The starting design was an 82-residue minibinder, modelled against a patch of helices and loops on the bacterial protein VacJ.

Target sequence: MGKNTMLQYYENLKRTALVLKPKQPFLDWLLSVEPGEDFLDELKDGDVYLLSGYEEVSQMQNWLKRNFDSIFTDQLNNWYTDEALWPQNRTMEMFNEWFEYSLCTTILDTQKGRIEKA

Starting binder sequence: VNDSDDEYIYTDVTVLIDDGGRKRTEIVRVRHPKVSSLRNIAKKALKWVLENIPLGDGAEIHVIVEDEEGGEIYRRYVKIVV

Here is the predicted structure of the unmutated complex.
């Protein structure tokens, strides 16, 4: 019989996830602050924000509509801390233009043990 | 327009590497805009390490930014996956 023929899941996580990746407008902003740098690899990766254990995607979307600017400013501040450099008048429409995201109600943990903060 | 802070500064970033039990410390001097976040500065140091130091699968890296008194103000952990 084949080894590891069924994936096992551990820990019942009471969280949902926002998976967020930058789009070209975000990279254009990075280049406006640091011309001549190469940010192309940043399009290949993103961040996962763990949210409350919502049962429905619609609840997560409602949370995002109310809290998108906290995510937006966290992303900006992770690069440049001078708020004068940040895009102003940030809206949910701008958020949708600057980021690609997915809302996931299920997180499957393939590793034993609890998740520890480093 | 980048008109209010064209200033670039240098920050020394401490990179602790454990590659299969072989431990080493690298100090990476990063040139960056004054307004760069600590995370951005650390990413530049990490990029230099990954481009210049051969590391095996499972190597563990701590990237540490310190203030002028040597106090740690930022730390990031990275594990190499090939």
């Amino acid at each position: 019989m084949g080894k590891n023929t069924m994936l096992q899941y551990y820990e019942n996580l009471k969280r949902t996830a926002l998976v967020l990746k930058p789009k070209q407008p975000f990279l254009d902003w990075l280049l406006s602050v640091e011309p001549g740098e190469d940010f192309l690899d940043e399009l290949k990766d993103g961040d996962v924000y763990l949210l409350s254990g919502y049962e429905e995607v619609s609840q997560m979307q409602n949370w995002l509509k109310r809290n998108f600017d906290s995510i937006f400013t966290d992303q900006l501040n992770n690069w440049y801390t001078d708020e004068a450099l940040w895009p102003q008048n940030r809206t949910m429409e701008m958020f949708n233009e600057w980021f690609e995201y997915s809302l996931c109600t299920t997180i499957l943990d393939t590793q034993k043990g609890r998740i520890e903060k480093a | 327009v980048n008109d209010s802070d064209d200033e670039y500064i240098y920050t020394d970033v401490t990179v602790l590497i454990d590659d299969g039990g072989r431990k080493r410390t690298e100090i990476v001097r990063v040139r960056h805009p004054k307004v760069s976040s600590l995370r951005n500065i650390a990413k530049k140091a990490l990029k230099w390490v990954l481009e210049n130091i051969p590391l095996g699968d499972g190597a563990e890296i701590h990237v540490i930014v310190e203030d002028e008194e040597g106090g740690e103000i930022y730390r990031r952990y990275v594990k190499i996956v090939v």

A binder loop lay along the target chain, with Val35 and Ser37 forming backbone hydrogen bonds to target Thr81 and Trp79, respectively. Binder Pro33 rested on target Glu34, and binder Asn40 on target Trp79. From the binder's first helix, Arg39, Lys43 and Lys44 formed salt bridges with target Asp47, Glu42 and Glu34, respectively. All structures and binding outcomes here were computed, not measured. Each trial was compared with the reference, the best design up to that point.

In trial 1, P33H left the design a weaker predicted binder. Pro33, in the binder's second strand, had lain against target Glu34, and the variant could not be placed reliably. Proline's compact, rigid ring may suit this site better than a larger polar side chain.

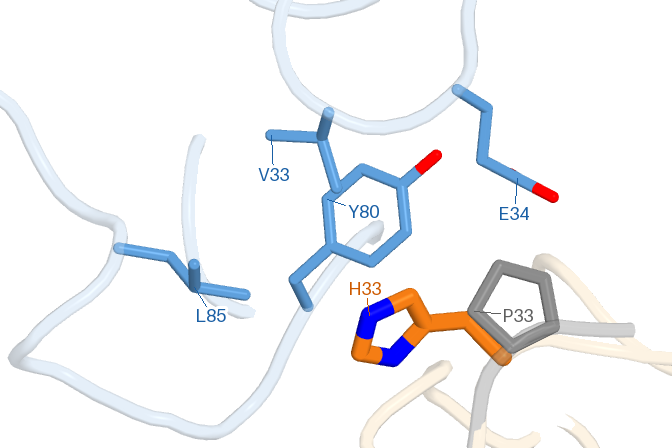
P33H near target Val33, Glu34 and Tyr80, with the old side chain gray, the new one orange and target residues blue. These views use one predicted model apiece and draw its polar contacts as dashes; the text goes by what most predictions agree on, which may be fewer bonds.

With S37H in trial 2, the binder was predicted to bind less readily. Binder Ser37 had nestled against target Asn78 and Trp79 and hydrogen-bonded to their backbone. No dependable pose emerged for histidine, whose ring was plausibly too large so near the target's main chain.

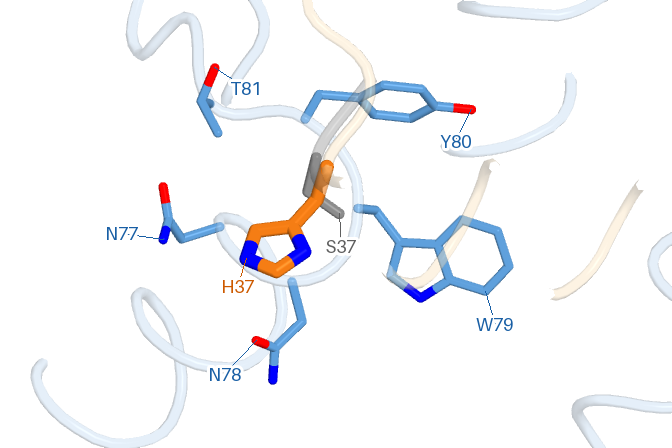
S37H beside target Asn78, Trp79 and Tyr80.

Against the target, the Y8R+N40H variant of trial 3 was predicted to perform worse than the reference. Tyr8, in the binder's first strand, had only grazed target Glu34, while binder Asn40 had contacted target Trp79. The variant's placement was uncertain, and the loss could not be assigned to either edit.

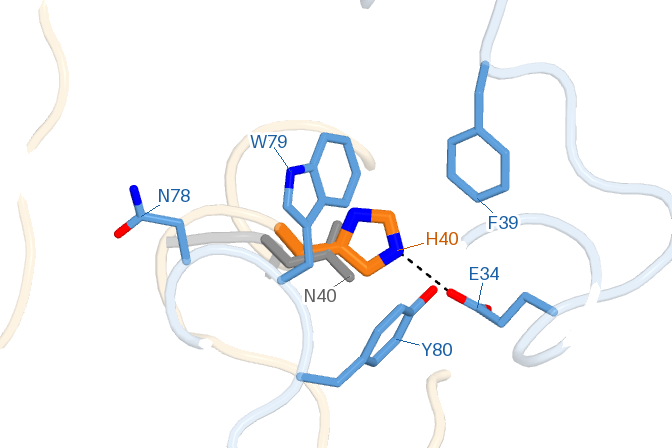
N40H near target Glu34, Trp79 and Tyr80.

In trial 4, the effect of V35L was to reduce predicted binding. Val35 in the binder loop had fitted among target Tyr80, Asp82 and Leu85. Leucine is also hydrophobic, so its extra length or different branching was a likely cause, though there was no reliable structure to confirm this.

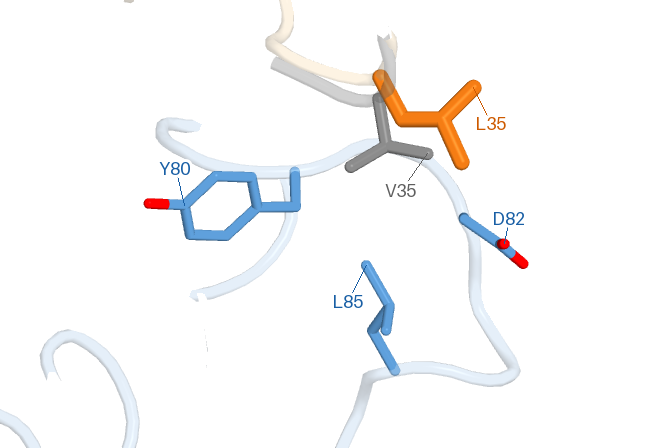
V35L among target Tyr80, Asp82 and Leu85.

Applied to the reference in trial 5, R39T+K44R disfavored modelled binding. Binder Arg39 had paired with target Asp47 and leaned on Asn78, while binder Lys44 had paired with target Glu34. Short, neutral threonine cannot form a salt bridge, but the variant had no well-defined pose and the effect of R39T was not isolated.

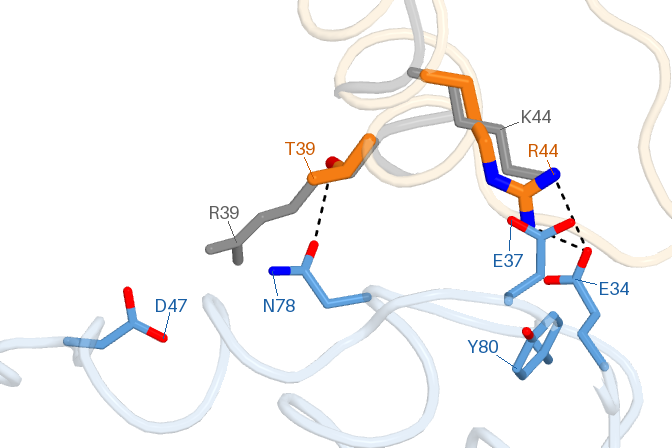
R39T+K44R with target Glu34, Asp47 and Asn78.

K44R alone, in trial 6, also made the design a weaker predicted binder. The edit kept the positive charge that had engaged target Glu34, yet the complex could not be modelled with confidence. This suggested that the shape of the charged group mattered too.

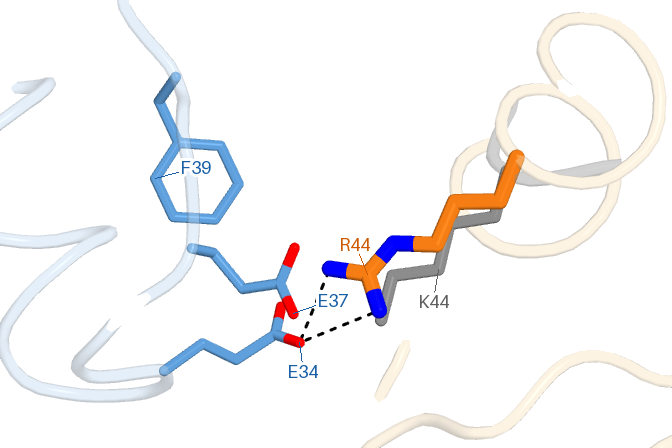
K44R near target Glu34, Glu37 and Phe39.

Carrying S37L+N40T in trial 7, the binder was expected to bind less readily. Both original binder residues had touched target Trp79, and leucine lacked the serine hydroxyl that had bonded to the target backbone. The new contacts could not be established, nor the two effects separated.

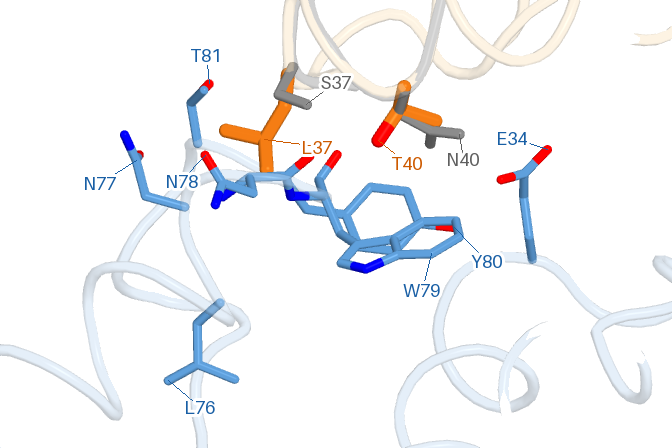
S37L+N40T laid onto the earlier design's pose, near target Glu34, Asn78 and Trp79.

In trial 8, the S37L variant performed worse than the reference in the prediction. It too lacked a trustworthy pose, and showed that this edit was unfavorable without N40T. The losses with both histidine and leucine implied that binder position 37 needed serine's small size, its hydroxyl, or both.

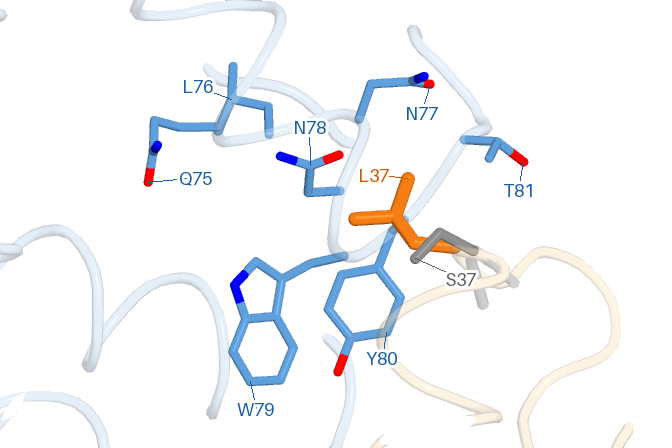
S37L laid onto the earlier design's pose, beside target Asn77, Asn78 and Trp79.

The effect of D6I in trial 9 was to improve predicted binding. Asp6, in a binder loop, had made no consistent contact, whereas isoleucine settled against target Leu85. The gain may have come from this hydrophobic contact or from removing a negative charge near an acidic surface. The D6I variant became the reference.

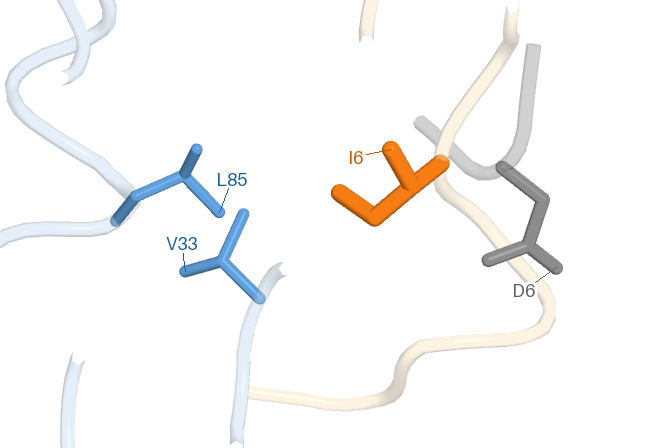
D6I with target Val33 and Leu85.

Applied to this reference in trial 10, Y8A disfavored computed binding. Binder Tyr8 had brushed target Val33, Glu34 and Pro35, and alanine kept no stable contact. Such light contacts explained the loss only in part, and the ring may also have supported the binder's own structure.

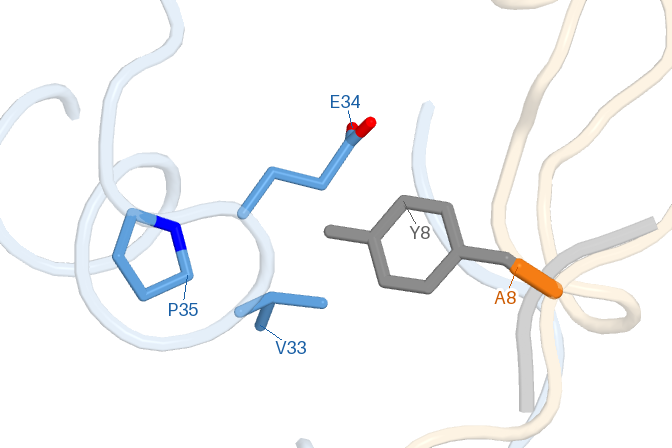
Y8A near target Val33, Glu34 and Pro35.

In trial 11, N40W left the design a stronger predicted binder. Where binder Asn40 had met only target Trp79, tryptophan lay against target Glu37, Phe39, Glu42, Trp79 and Tyr80 and hydrogen-bonded to Glu34 and Tyr80. Binder Pro33 also reached target Tyr80, and binder Lys44 gained a salt bridge to target Glu37. The large ring appeared to fill space that asparagine had left open, and the design improved even though binder Arg39 lost its bridge to target Asp47. N40W was carried forward.

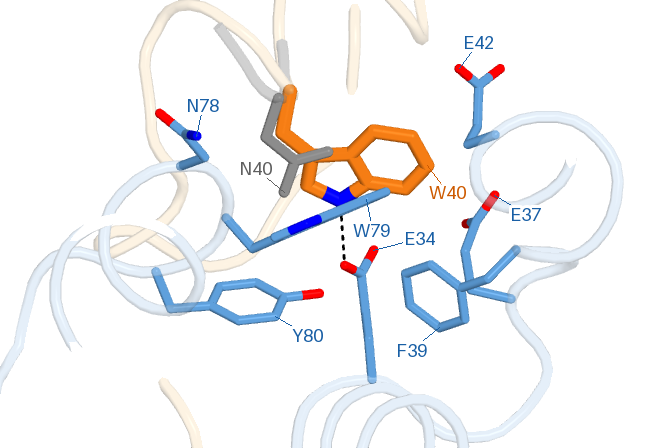
N40W among target Glu34, Glu37, Phe39, Glu42, Trp79 and Tyr80.

With S36A+W40Y in trial 12, the binder was predicted to bind more readily. Binder Tyr40 covered less of the target than tryptophan had, contacting Glu34, Trp79 and Tyr80 and keeping the hydrogen bond to Glu34. Binder Ser36 had rested on target Tyr80, while alanine only skimmed that residue and Trp79.

Elsewhere, binder Tyr8 gained a hydrogen bond to target Glu34, and binder Arg39 regained target Asp47. Binder Ile6, Pro33 and Lys44 lost their contacts with target Leu85, Tyr80 and Glu34, respectively. The smaller side chains may have let the interface settle more favorably, but neither edit could be credited alone. Both entered the reference.

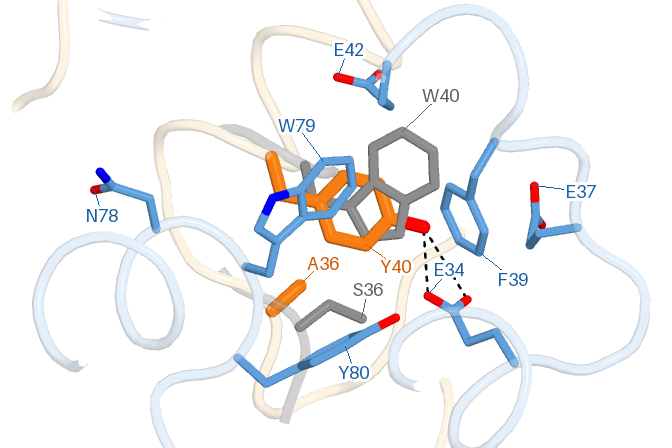
S36A+W40Y near target Glu34, Trp79 and Tyr80.

Against the target, the Y40H variant of trial 13 was computed to perform worse than the reference. Histidine kept the same target partners, Glu34, Trp79 and Tyr80, including the hydrogen bond, so its own contacts did not explain the result. Binder Tyr8, however, lost its hydrogen bond and packing with target Glu34, which paired with binder Lys44 again. That exchange may have been unfavorable.

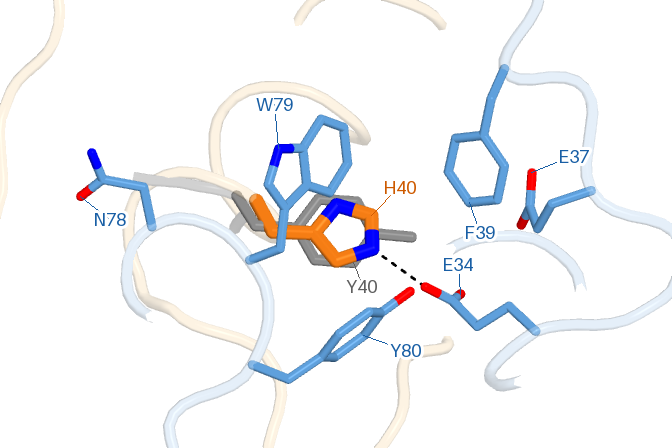
Y40H near target Glu34, Trp79 and Tyr80.

In trial 14, N2I did essentially nothing to predicted binding. Asparagine and isoleucine at this binder loop position both made only glancing contact with target Ser32, consistent with a site on the rim of the interface. The edit was not kept.

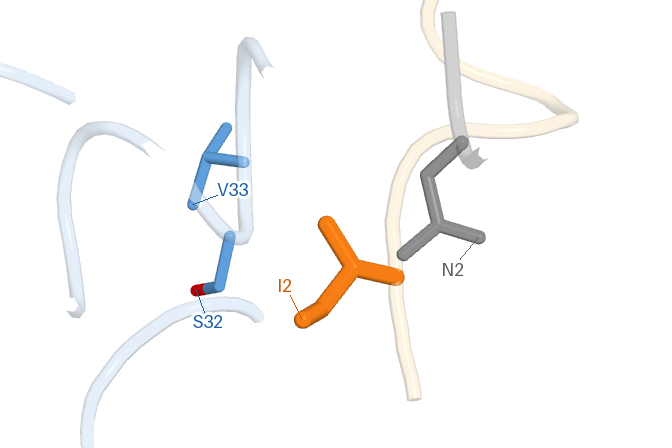
N2I near target Ser32 and Val33, with the old binder laid onto the new pose.

Applied to the reference in trial 15, V35N disfavored modelled binding. Asparagine preserved the backbone hydrogen bonds to target Thr81 and added a hydrogen bond to Asp82, and binder Ile6 returned to target Leu85. Valine's contact with target Tyr80 was lost, however. Nonpolar packing against that ring was apparently worth more than the added polar bond.

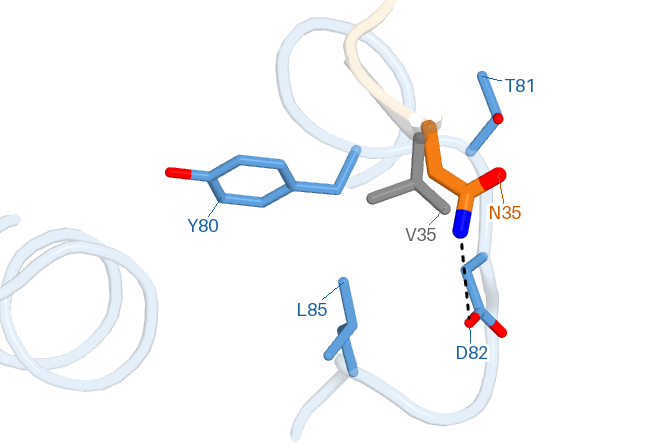
V35N among target Tyr80, Thr81, Asp82 and Leu85.

In trial 16, P33R left the design a far weaker predicted binder. Arginine gave up proline's contact with target Glu34, instead lying against target Val33 and Tyr80 and hydrogen-bonding to the Val33 backbone. Binder Tyr8 and Tyr40 both lost their hydrogen bonds to target Glu34, and binder Val35 came away from target Tyr80. Contacts gained by binder Ala36 with target Tyr80 and binder Lys44 with target Glu34 did not compensate. The long side chain probably disturbed the fit of its neighbors, and proline was retained.

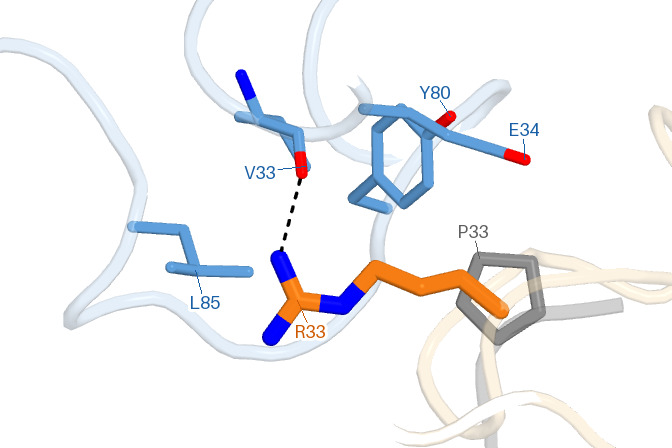
P33R near target Val33, Glu34 and Tyr80.

The best design overall was that of trial 12. It differed from the start by D6I+S36A+N40Y and was predicted to bind far better.

Final binder sequence: VNDSDIEYIYTDVTVLIDDGGRKRTEIVRVRHPKVASLRYIAKKALKWVLENIPLGDGAEIHVIVEDEEGGEIYRRYVKIVV

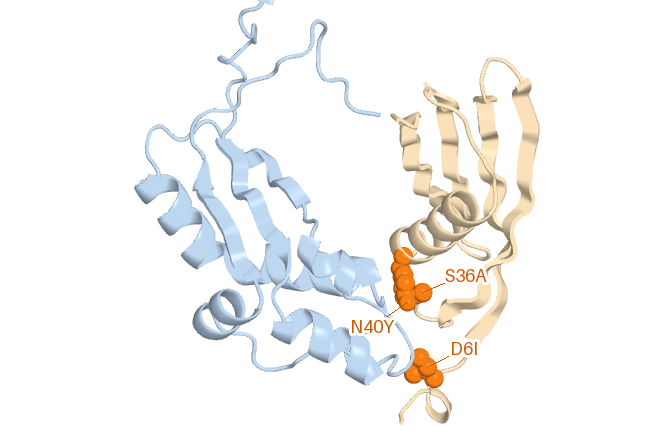
The final complex, with the target pale blue, the binder pale orange and side chains that differ from the start as orange spheres.

Taken together, the predictions favored a binder loop paired with the backbone of target Trp79 and Thr81, with a compact hydrophobic valine at binder position 35, a small hydrogen-bonding serine at 37 and a proline nearby at 33. At binder position 40 they favored a large aromatic side chain that could lie against target Trp79 and Tyr80 and hydrogen-bond to Glu34. Tyrosine did best, in combination with binder Ala36, while binder Tyr8 supplied another bond to the same glutamate. Isoleucine was preferred to aspartate at binder position 6, although its contact with target Leu85 did not persist. Binder Arg39, Lys43 and Lys44 complemented the acidic target residues Asp47, Glu42 and Glu37. On the binder, the predictions argued against bulkier residues at 33, 35 or 37, asparagine at 35, histidine at 40, removal of the ring at 8, and arginine in place of Lys44.